# Side-chain replacements in a minibinder against a Psychroflexus DUF4296 protein

The target was a DUF4296 domain-containing protein from Psychroflexus.

Target sequence: MRSYIFVVVFVLIFTSCQDLKTPKKPNPLLSPAKMEAILTDLVVLDAMISVNNFRIDNLQISLPDFIYEKHDIDSANLAKNIEYYNSLYEQNTEIYENVKTNIEKIKQRVEEKRRKIDSTERIKKELNREKDSLNRK

Starting binder sequence: MEEDKPIGEMTREELVKALSKLYGKPFSEMSPQDKIRIGLKPDTSIEDLDREQVEFIVLLLILLQ

Structure prediction before any mutation:
Amino acid sequence: MRSYIFVVVFVLIFTSCQDLKTPKKPNPLLSPAKMEAILTDLVVLDAMISVNNFRIDNLQISLPDFIYEKHDIDSANLAKNIEYYNSLYEQNTEIYENVKTNIEKIKQRVEEKRRKIDSTERIKKELNREKDSLNRK
Amino acid sequence: MEEDKPIGEMTREELVKALSKLYGKPFSEMSPQDKIRIGLKPDTSIEDLDREQVEFIVLLLILLQ
């Protein structure tokens, strides 16, 4: 159930206690734009894995690690940044709205290239599901 | 992209050529670091990948580049 990573993170956020001070800034603190780029890539990757959940054994390690290397981050720092931004309601809302916008641009790019192949169409359908999941924030 | 043939109709060899073109280097000239940058093990030979795996990398490069 690899596609539930974002859903599990969302559920954890709902249990946040309001009697705590603002969480400490992680070190390093990723910019909102960096967060948006990373989260967009993870959503797209999750959609691609969901439609091709086979034959990834020959790929390096784990495909999330591909994203981490691309953005020069590690999973622990990303998790701390996600937790930090989730505590900042207005900024977190803006980040996820921008991620949804990025996903729409990717869907448009895929449609404009118009390869009538099953894998491209399945990816568009999965991206729409992932975008709808973000609306529950 | 001026590719007219749908990716799903491409043969494995056509997909390897597409991969090389998208990355900007023939697969035979890719260093271990080049392979890591596209999500492959550093010692991957082209014979290690089936058509569906090459297609996945091509799509990855299209969507995340």

All structures and binding outcomes described here were predicted by computation, and none was measured.

## The binder's chain ends and helical contacts

Trial 1 changed glutamine 65 to asparagine in the starting binder, which served as the template, the best design so far. This C-terminal residue had no consistent contact with the target. Predicted binding was essentially unaffected, and the replacement was not kept. Asn65 also stayed free of the target, which probably made the shorter amide immaterial, although binder Phe56 gained a contact with target Ile49.

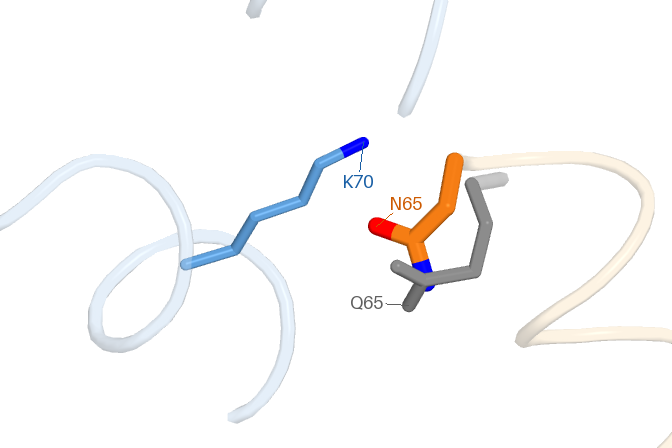
Glutamine 65 to asparagine near target Lys70, with the old side chain in gray, the new one in orange and target residues in blue. Throughout, dashed lines are the polar contacts of just the one model drawn; the text counts only contacts that most of the models share.

Trial 2 changed glutamate 3 to aspartate in the binder's N-terminal loop, where Glu3 had no regular partner on the target. The variant was expected to bind much as before, and the template stood. Asp3 found no partner either, so the replacement apparently preserved a charge outside the interface.

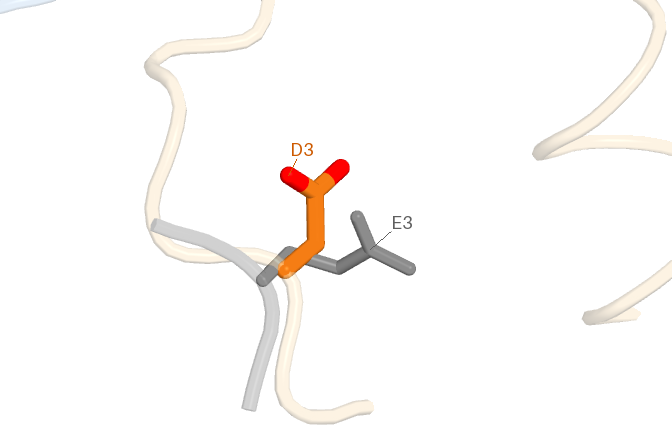
Glutamate 3 to aspartate, with the old binder laid onto the new pose and no target residue near enough to draw.

Trial 3 changed glutamine 53 to leucine in the binder's third helix, where Gln53 grazed target Asn58. The replacement left predicted binding about as it was and was not adopted. Leu53 rested against target Leu59 and Ile61, chemically suitable neighbours, but these hydrophobic contacts brought no evident benefit.

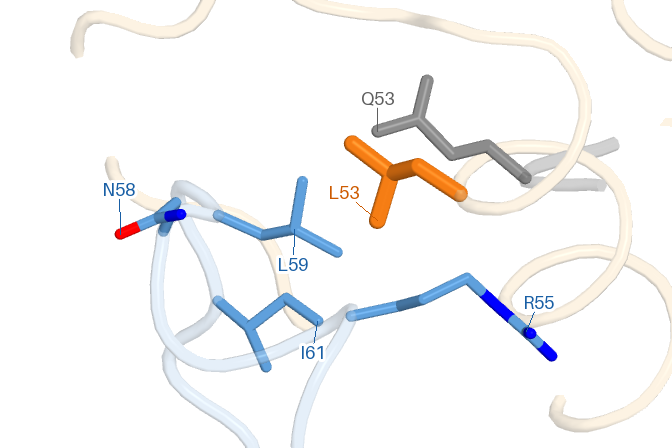
Glutamine 53 to leucine, with target Arg55, Asn58, Leu59 and Ile61.

Trial 4 changed isoleucine 36 to valine in the binder's second helix, where Ile36 lay against target Glu69. Modelled binding came out about equal to that of the template, which was retained. Val36 touched target Asp65 as well as Glu69. Binder Asp48 reached target Gln60, while the backbone of binder Leu63 lost its hydrogen bond to target Arg109. Either branched side chain seemed adequate here.

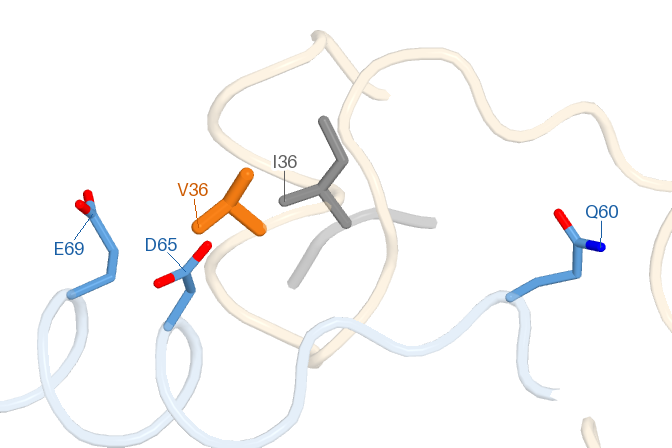
Isoleucine 36 to valine, with target Gln60, Asp65 and Glu69.

## The third helix and the N-terminal region

Trial 5 changed leucine 49 to asparagine in the loop before the binder's third helix. Leu49 made no sustained contact with the target. Predicted engagement was reduced relative to the template, and the replacement was discarded. The variant could not be placed reliably on the target, so contacts offered no explanation. Leucine may have supplied hydrophobic support to the binder's fold that a small polar residue could not.

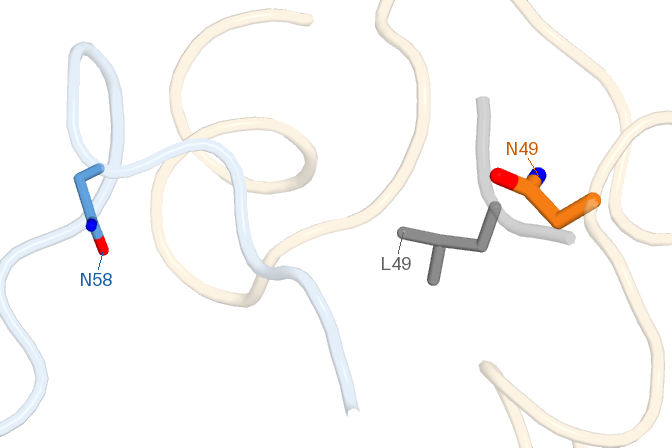
Leucine 49 to asparagine, with target Asn58.

Trial 6 changed glutamate 55 to leucine in the binder's third helix, where Glu55 had no lasting interaction with the target. The prediction counted this as a loss for binding, and the template was unchanged. The variant's position on the target was uncertain, leaving the cause unresolved. Removing a charge from the helix surface might have affected the fold or the way it docked.

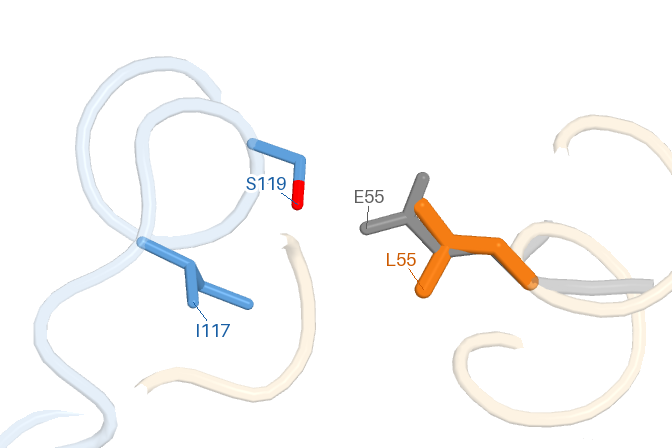
Leucine replacing glutamate 55, with the variant laid onto the earlier design's pose beside target Ile117 and Ser119.

Trial 7 changed glycine 8 to alanine in the binder's N-terminal loop. Gly8 did not consistently touch the target. Computed binding was largely unaffected, and glycine was retained. The new methyl group met target Asp118, but a small nonpolar contact with an acidic residue probably had little to offer.

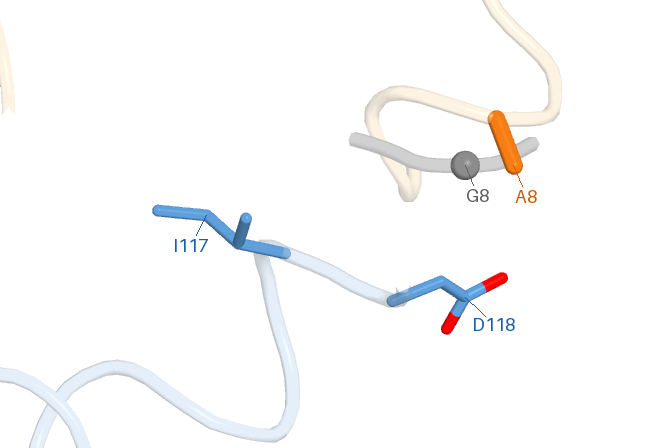
Glycine 8 to alanine, with target Ile117 and Asp118.

Trial 8 changed lysine 5 to arginine in the same binder loop, where Lys5 also lacked a stable target contact. The variant was predicted to bind about as avidly as the template and was set aside. Arg5 remained unengaged, suggesting that the form of this positive charge mattered little.

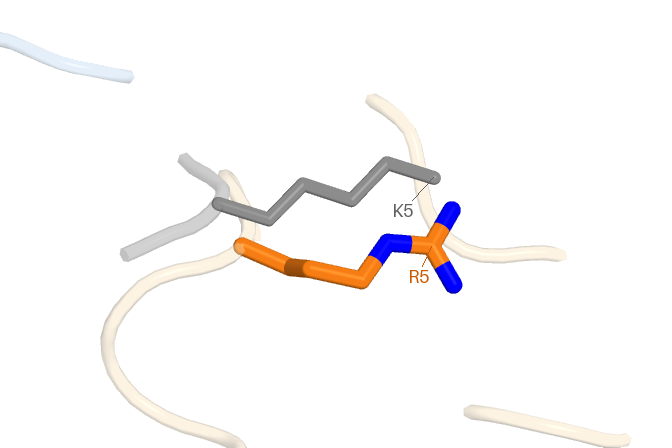
Lysine 5 to arginine, with no target residue close enough to show.

Trial 9 changed alanine 18 to glutamate in the binder's first helix, where Ala18 had no regular contact with the target. The replacement greatly strengthened predicted binding, and this variant became the template. Glu18 formed a salt bridge with target Lys116. Binder Ile7 also settled against Lys116 and made a backbone-to-backbone hydrogen bond with it, while binder Lys41 gained a hydrogen bond to the backbone of target Leu59. Glutamate supplied both the reach and the charge that alanine lacked, and it plausibly anchored this end of the binder so that further contacts could form.

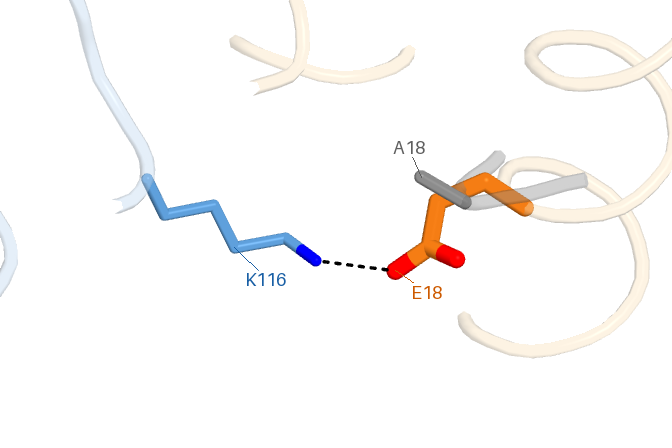
Alanine 18 to glutamate, with target Lys116.

## The target loop from Asn58 to Ser62

Trial 10 changed glycine 39 to threonine in the loop after the binder's second helix. The backbone of Gly39 was hydrogen-bonded to that of target Ser62. Modelled binding came out far weaker than for the template, and the replacement was rejected. No dependable arrangement of the complex emerged. A branched side chain may have obstructed the close approach of the backbones or disfavored a loop conformation accessible to glycine.

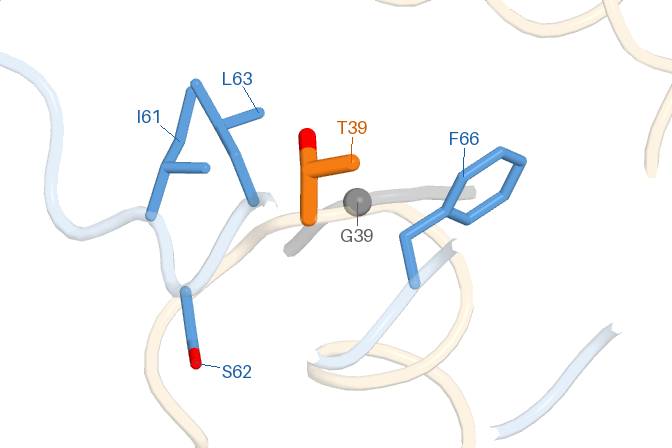
Glycine 39 to threonine, with target Ile61, Ser62, Leu63 and Phe66.

Trial 11 changed glutamine 53 to leucine again, now in the binder carrying Glu18, where Gln53 rested against target Ile61. Predicted engagement was comparable to that of the template, which stayed in place. Leu53 preserved the Ile61 contact, apparently standing in for glutamine adequately. Binder Leu60 gained a contact with target Leu45, but binder Leu49 left target Gln60, and the backbone of binder Ile62 lost a hydrogen bond to target Arg109.

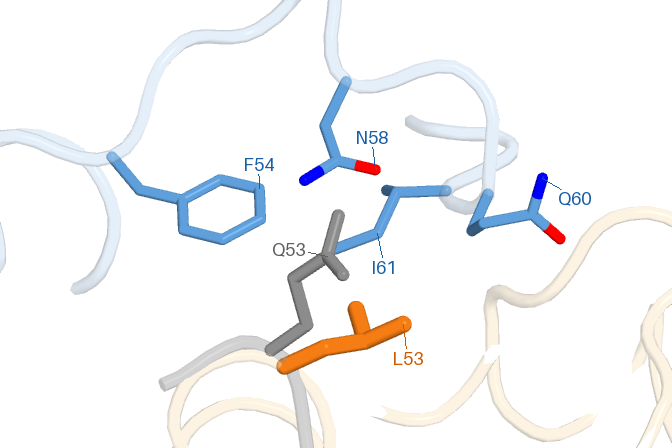
Glutamine 53 to leucine, with target Phe54, Asn58, Gln60 and Ile61.

Trial 12 changed glycine 39 to aspartate, at the binder position whose backbone paired with target Ser62. This was a large predicted loss for binding and was not carried forward. As with threonine, the binder could not be docked with confidence. The similar results for a neutral and a charged side chain suggested that the position needed glycine's small size or backbone freedom.

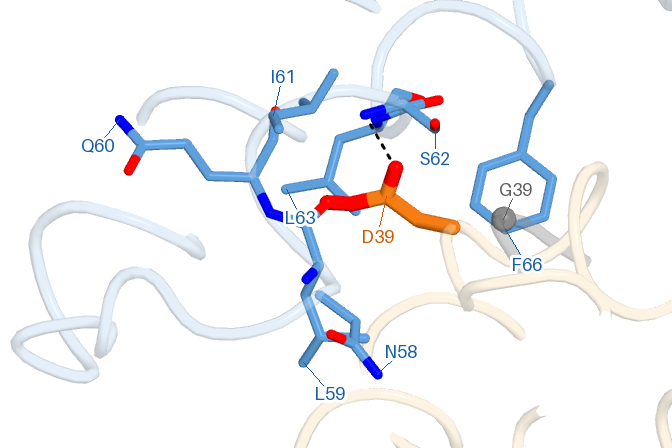
Glycine 39 to aspartate, with the target's Asn58 to Leu63 segment and Phe66.

Trial 13 changed leucine 40 to arginine in the same binder loop. Leu40 made only glancing contact with target Gln60, Ile61 and Ser62. Predicted binding suffered, and leucine was kept. Arg40 brushed target Leu59 and Ile61, and binder Gln53 and Leu60 gained contacts with target Leu59 and Leu45, respectively. However, binder Arg37 lost its salt bridge with target Glu69, and binder Gly39 and Lys41 lost their hydrogen bonds to the backbone of target Ser62 and Leu59. The long, charged side chain probably disturbed the loop that positioned these neighbours.

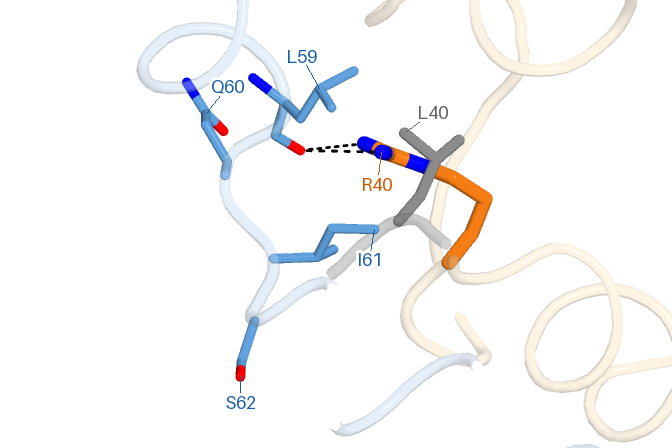
Leucine 40 to arginine, with target Leu59, Gln60, Ile61 and Ser62.

## The second helix and the surrounding interface

Trial 14 changed glutamine 33 to lysine in the binder's second helix, where Gln33 was hydrogen-bonded to target Glu69. The variant was expected to bind much more avidly and became the template, carrying both Glu18 and Lys33. Lys33 lay against Glu69 without a defined salt bridge. Binder Leu64 gained a contact with target Leu45, and binder Phe56 lost one with target Ile49. A positive charge probably suited the acidic surface around target Asp65 and Glu69, although the contacts alone did not account for the size of the effect.

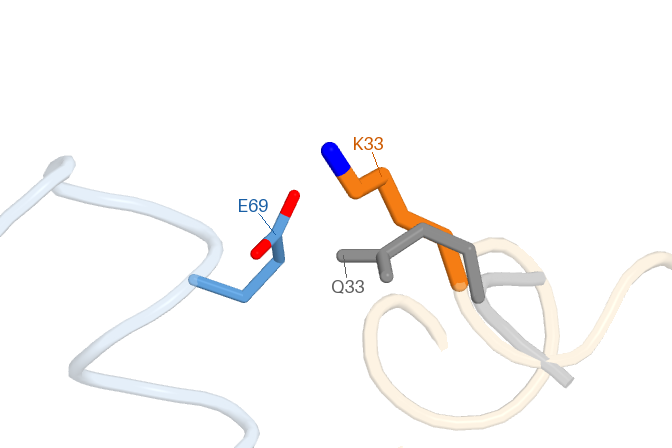
Glutamine 33 to lysine, with target Glu69.

Trial 15 changed leucine 40 to isoleucine in the binder, where Leu40 now lightly touched target Gln60 and Ile61. The replacement greatly weakened predicted binding and was dropped. Ile40 skimmed target Ile61 and Ser62. Binder Thr44 lost its contact with target Gln60, binder Gln53 its hydrogen bond to Gln60, and binder Ile57 its contact with target Ile61. Since both arginine and an isomer of leucine were disfavored, the loop probably depended on leucine's particular shape, for which hydrophobicity alone was no substitute.

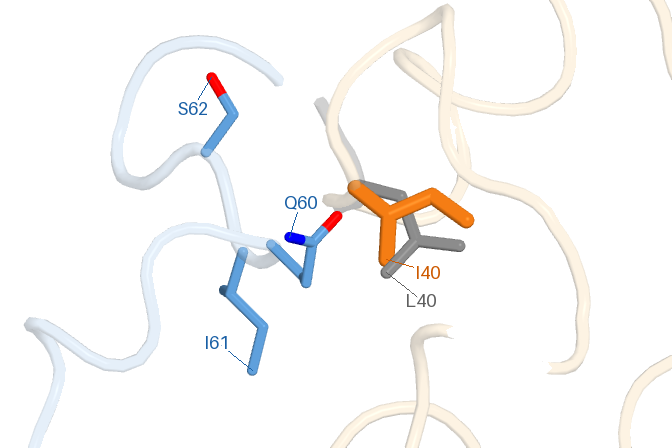
Leucine 40 to isoleucine, with target Gln60, Ile61 and Ser62.

Trial 16 changed isoleucine 7 to valine in the binder's N-terminal loop. Ile7 lay against target Lys116 and shared a backbone hydrogen bond with it. Computed binding came out far weaker than for the template, so Ile7 remained. Val7 kept both interactions, and binder Asp4 added a salt bridge with Lys116. Binder Gln53 and Phe56 also reached target Leu59 and Ile49, respectively. However, binder Lys41 lost its contact and hydrogen bond with target Leu59, and binder Thr44 separated from target Gln60. The local contacts did not explain the result, though the smaller residue may have shifted how the binder sat.

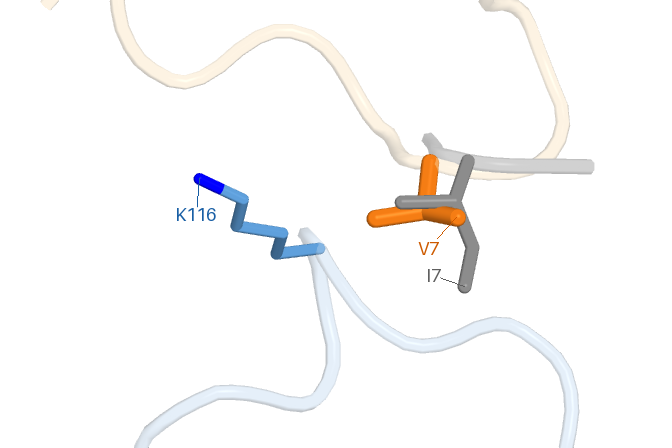
Isoleucine 7 to valine, with target Lys116.

Trial 17 changed glutamine 53 to leucine in the binder carrying Glu18 and Lys33. Here Gln53 was hydrogen-bonded to target Gln60 and also touched target Ile61. Predicted engagement was sharply reduced, and the template was retained. Leu53 met target Leu59 and Ile61 but could not form the hydrogen bond. Binder Phe56 and Leu63 gained contacts with target Ile49 and Val110, respectively, while binder Leu49 and Leu64 lost theirs with target Gln60 and Leu45. The same replacement had been neutral when Gln53 lacked this hydrogen bond, suggesting that its cost depended on what glutamine was doing in each template.

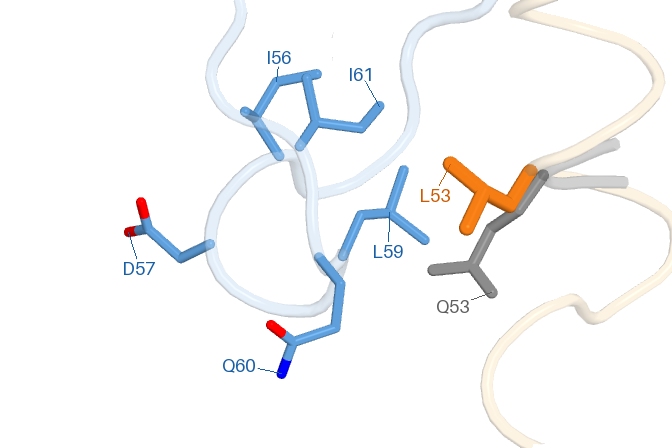
Glutamine 53 to leucine, with target Ile56, Asp57, Leu59, Gln60 and Ile61.

## The binder's peripheral loop positions

Trial 18 changed glutamate 3 to aspartate in the current template, where binder Glu3 still had no consistent target partner. The prediction rated it neutral for binding, and it was not kept. Asp3 only grazed target Lys116, probably too loosely for the opposite charges to matter.

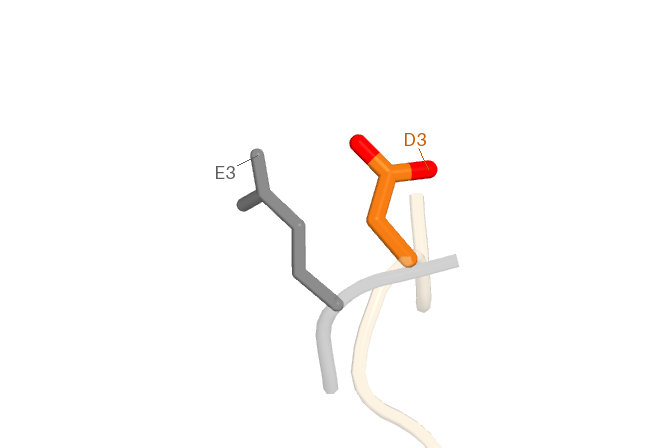
Glutamate 3 to aspartate, with the old binder superposed on the new pose and no target residue within drawing range.

Trial 19 changed serine 45 to lysine in the loop between the binder's second and third helices. Ser45 made no sustained contact with the target. Predicted binding was essentially unaffected, and the template stood. Lys45 did not engage the target either, so the added charge presumably faced solvent.

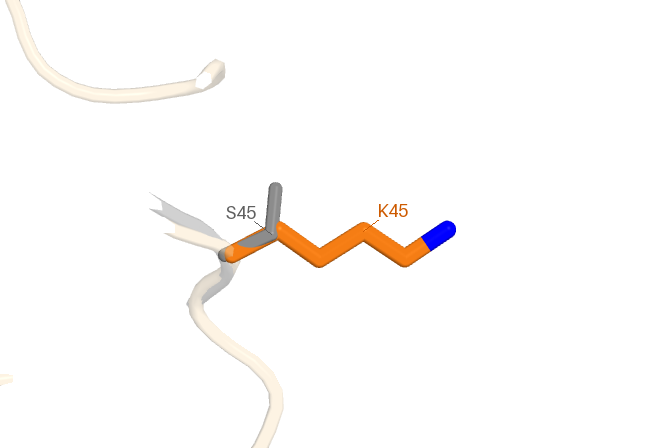
Serine 45 to lysine, with no target residue near enough to appear.

## The interface as a whole

The best design came from trial 14 and combined alanine 18 to glutamate with glutamine 33 to lysine. It was predicted to bind far better than the starting binder, and its interface was modelled with confidence.

Final binder sequence: MEEDKPIGEMTREELVKELSKLYGKPFSEMSPKDKIRIGLKPDTSIEDLDREQVEFIVLLLILLQ

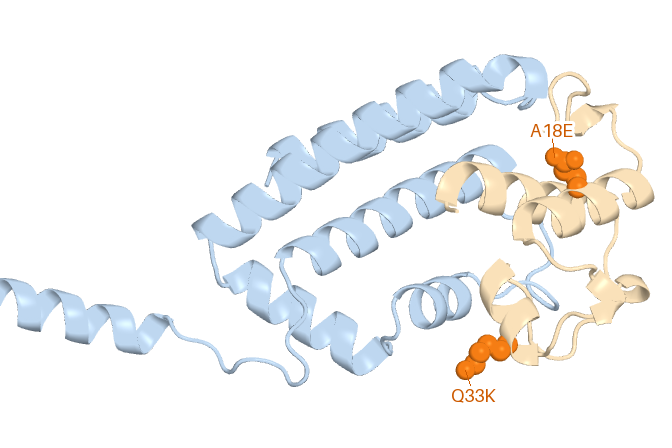
The whole final complex, with the target in pale blue, the binder in pale orange and the side chains that differ from the start as orange spheres.

The predictions favored a hydrophobic centre flanked by complementary charges. Binder Phe56, Leu59, Leu60, Leu63 and Leu64 covered a target surface that included Val44, Leu45, Met48, Leu63 and Phe66, although none of these binder positions was varied. On one flank, an acidic residue at binder position 18 suited target Lys116, with isoleucine preferred to valine at position 7. On the other, lysine at binder position 33 joined Arg37 at target Glu69, while position 36 accepted isoleucine or valine in the starting design.

Along the target's Leu59 to Ser62 loop, the predictions favored precise shape and hydrogen bonding: glycine at binder position 39, leucine at 40, the unvaried Lys41, and glutamine at 53 once it reached target Gln60. They argued against adding a side chain at 39, reshaping 40, or trading the hydrogen bond at 53 for hydrophobic contact. They also disfavored asparagine at binder position 49 and leucine at 55, even though Glu55 ended up near the like-charged target Asp118. The replacements tried at binder positions 3, 5, 8, 45 and 65 made little predicted difference.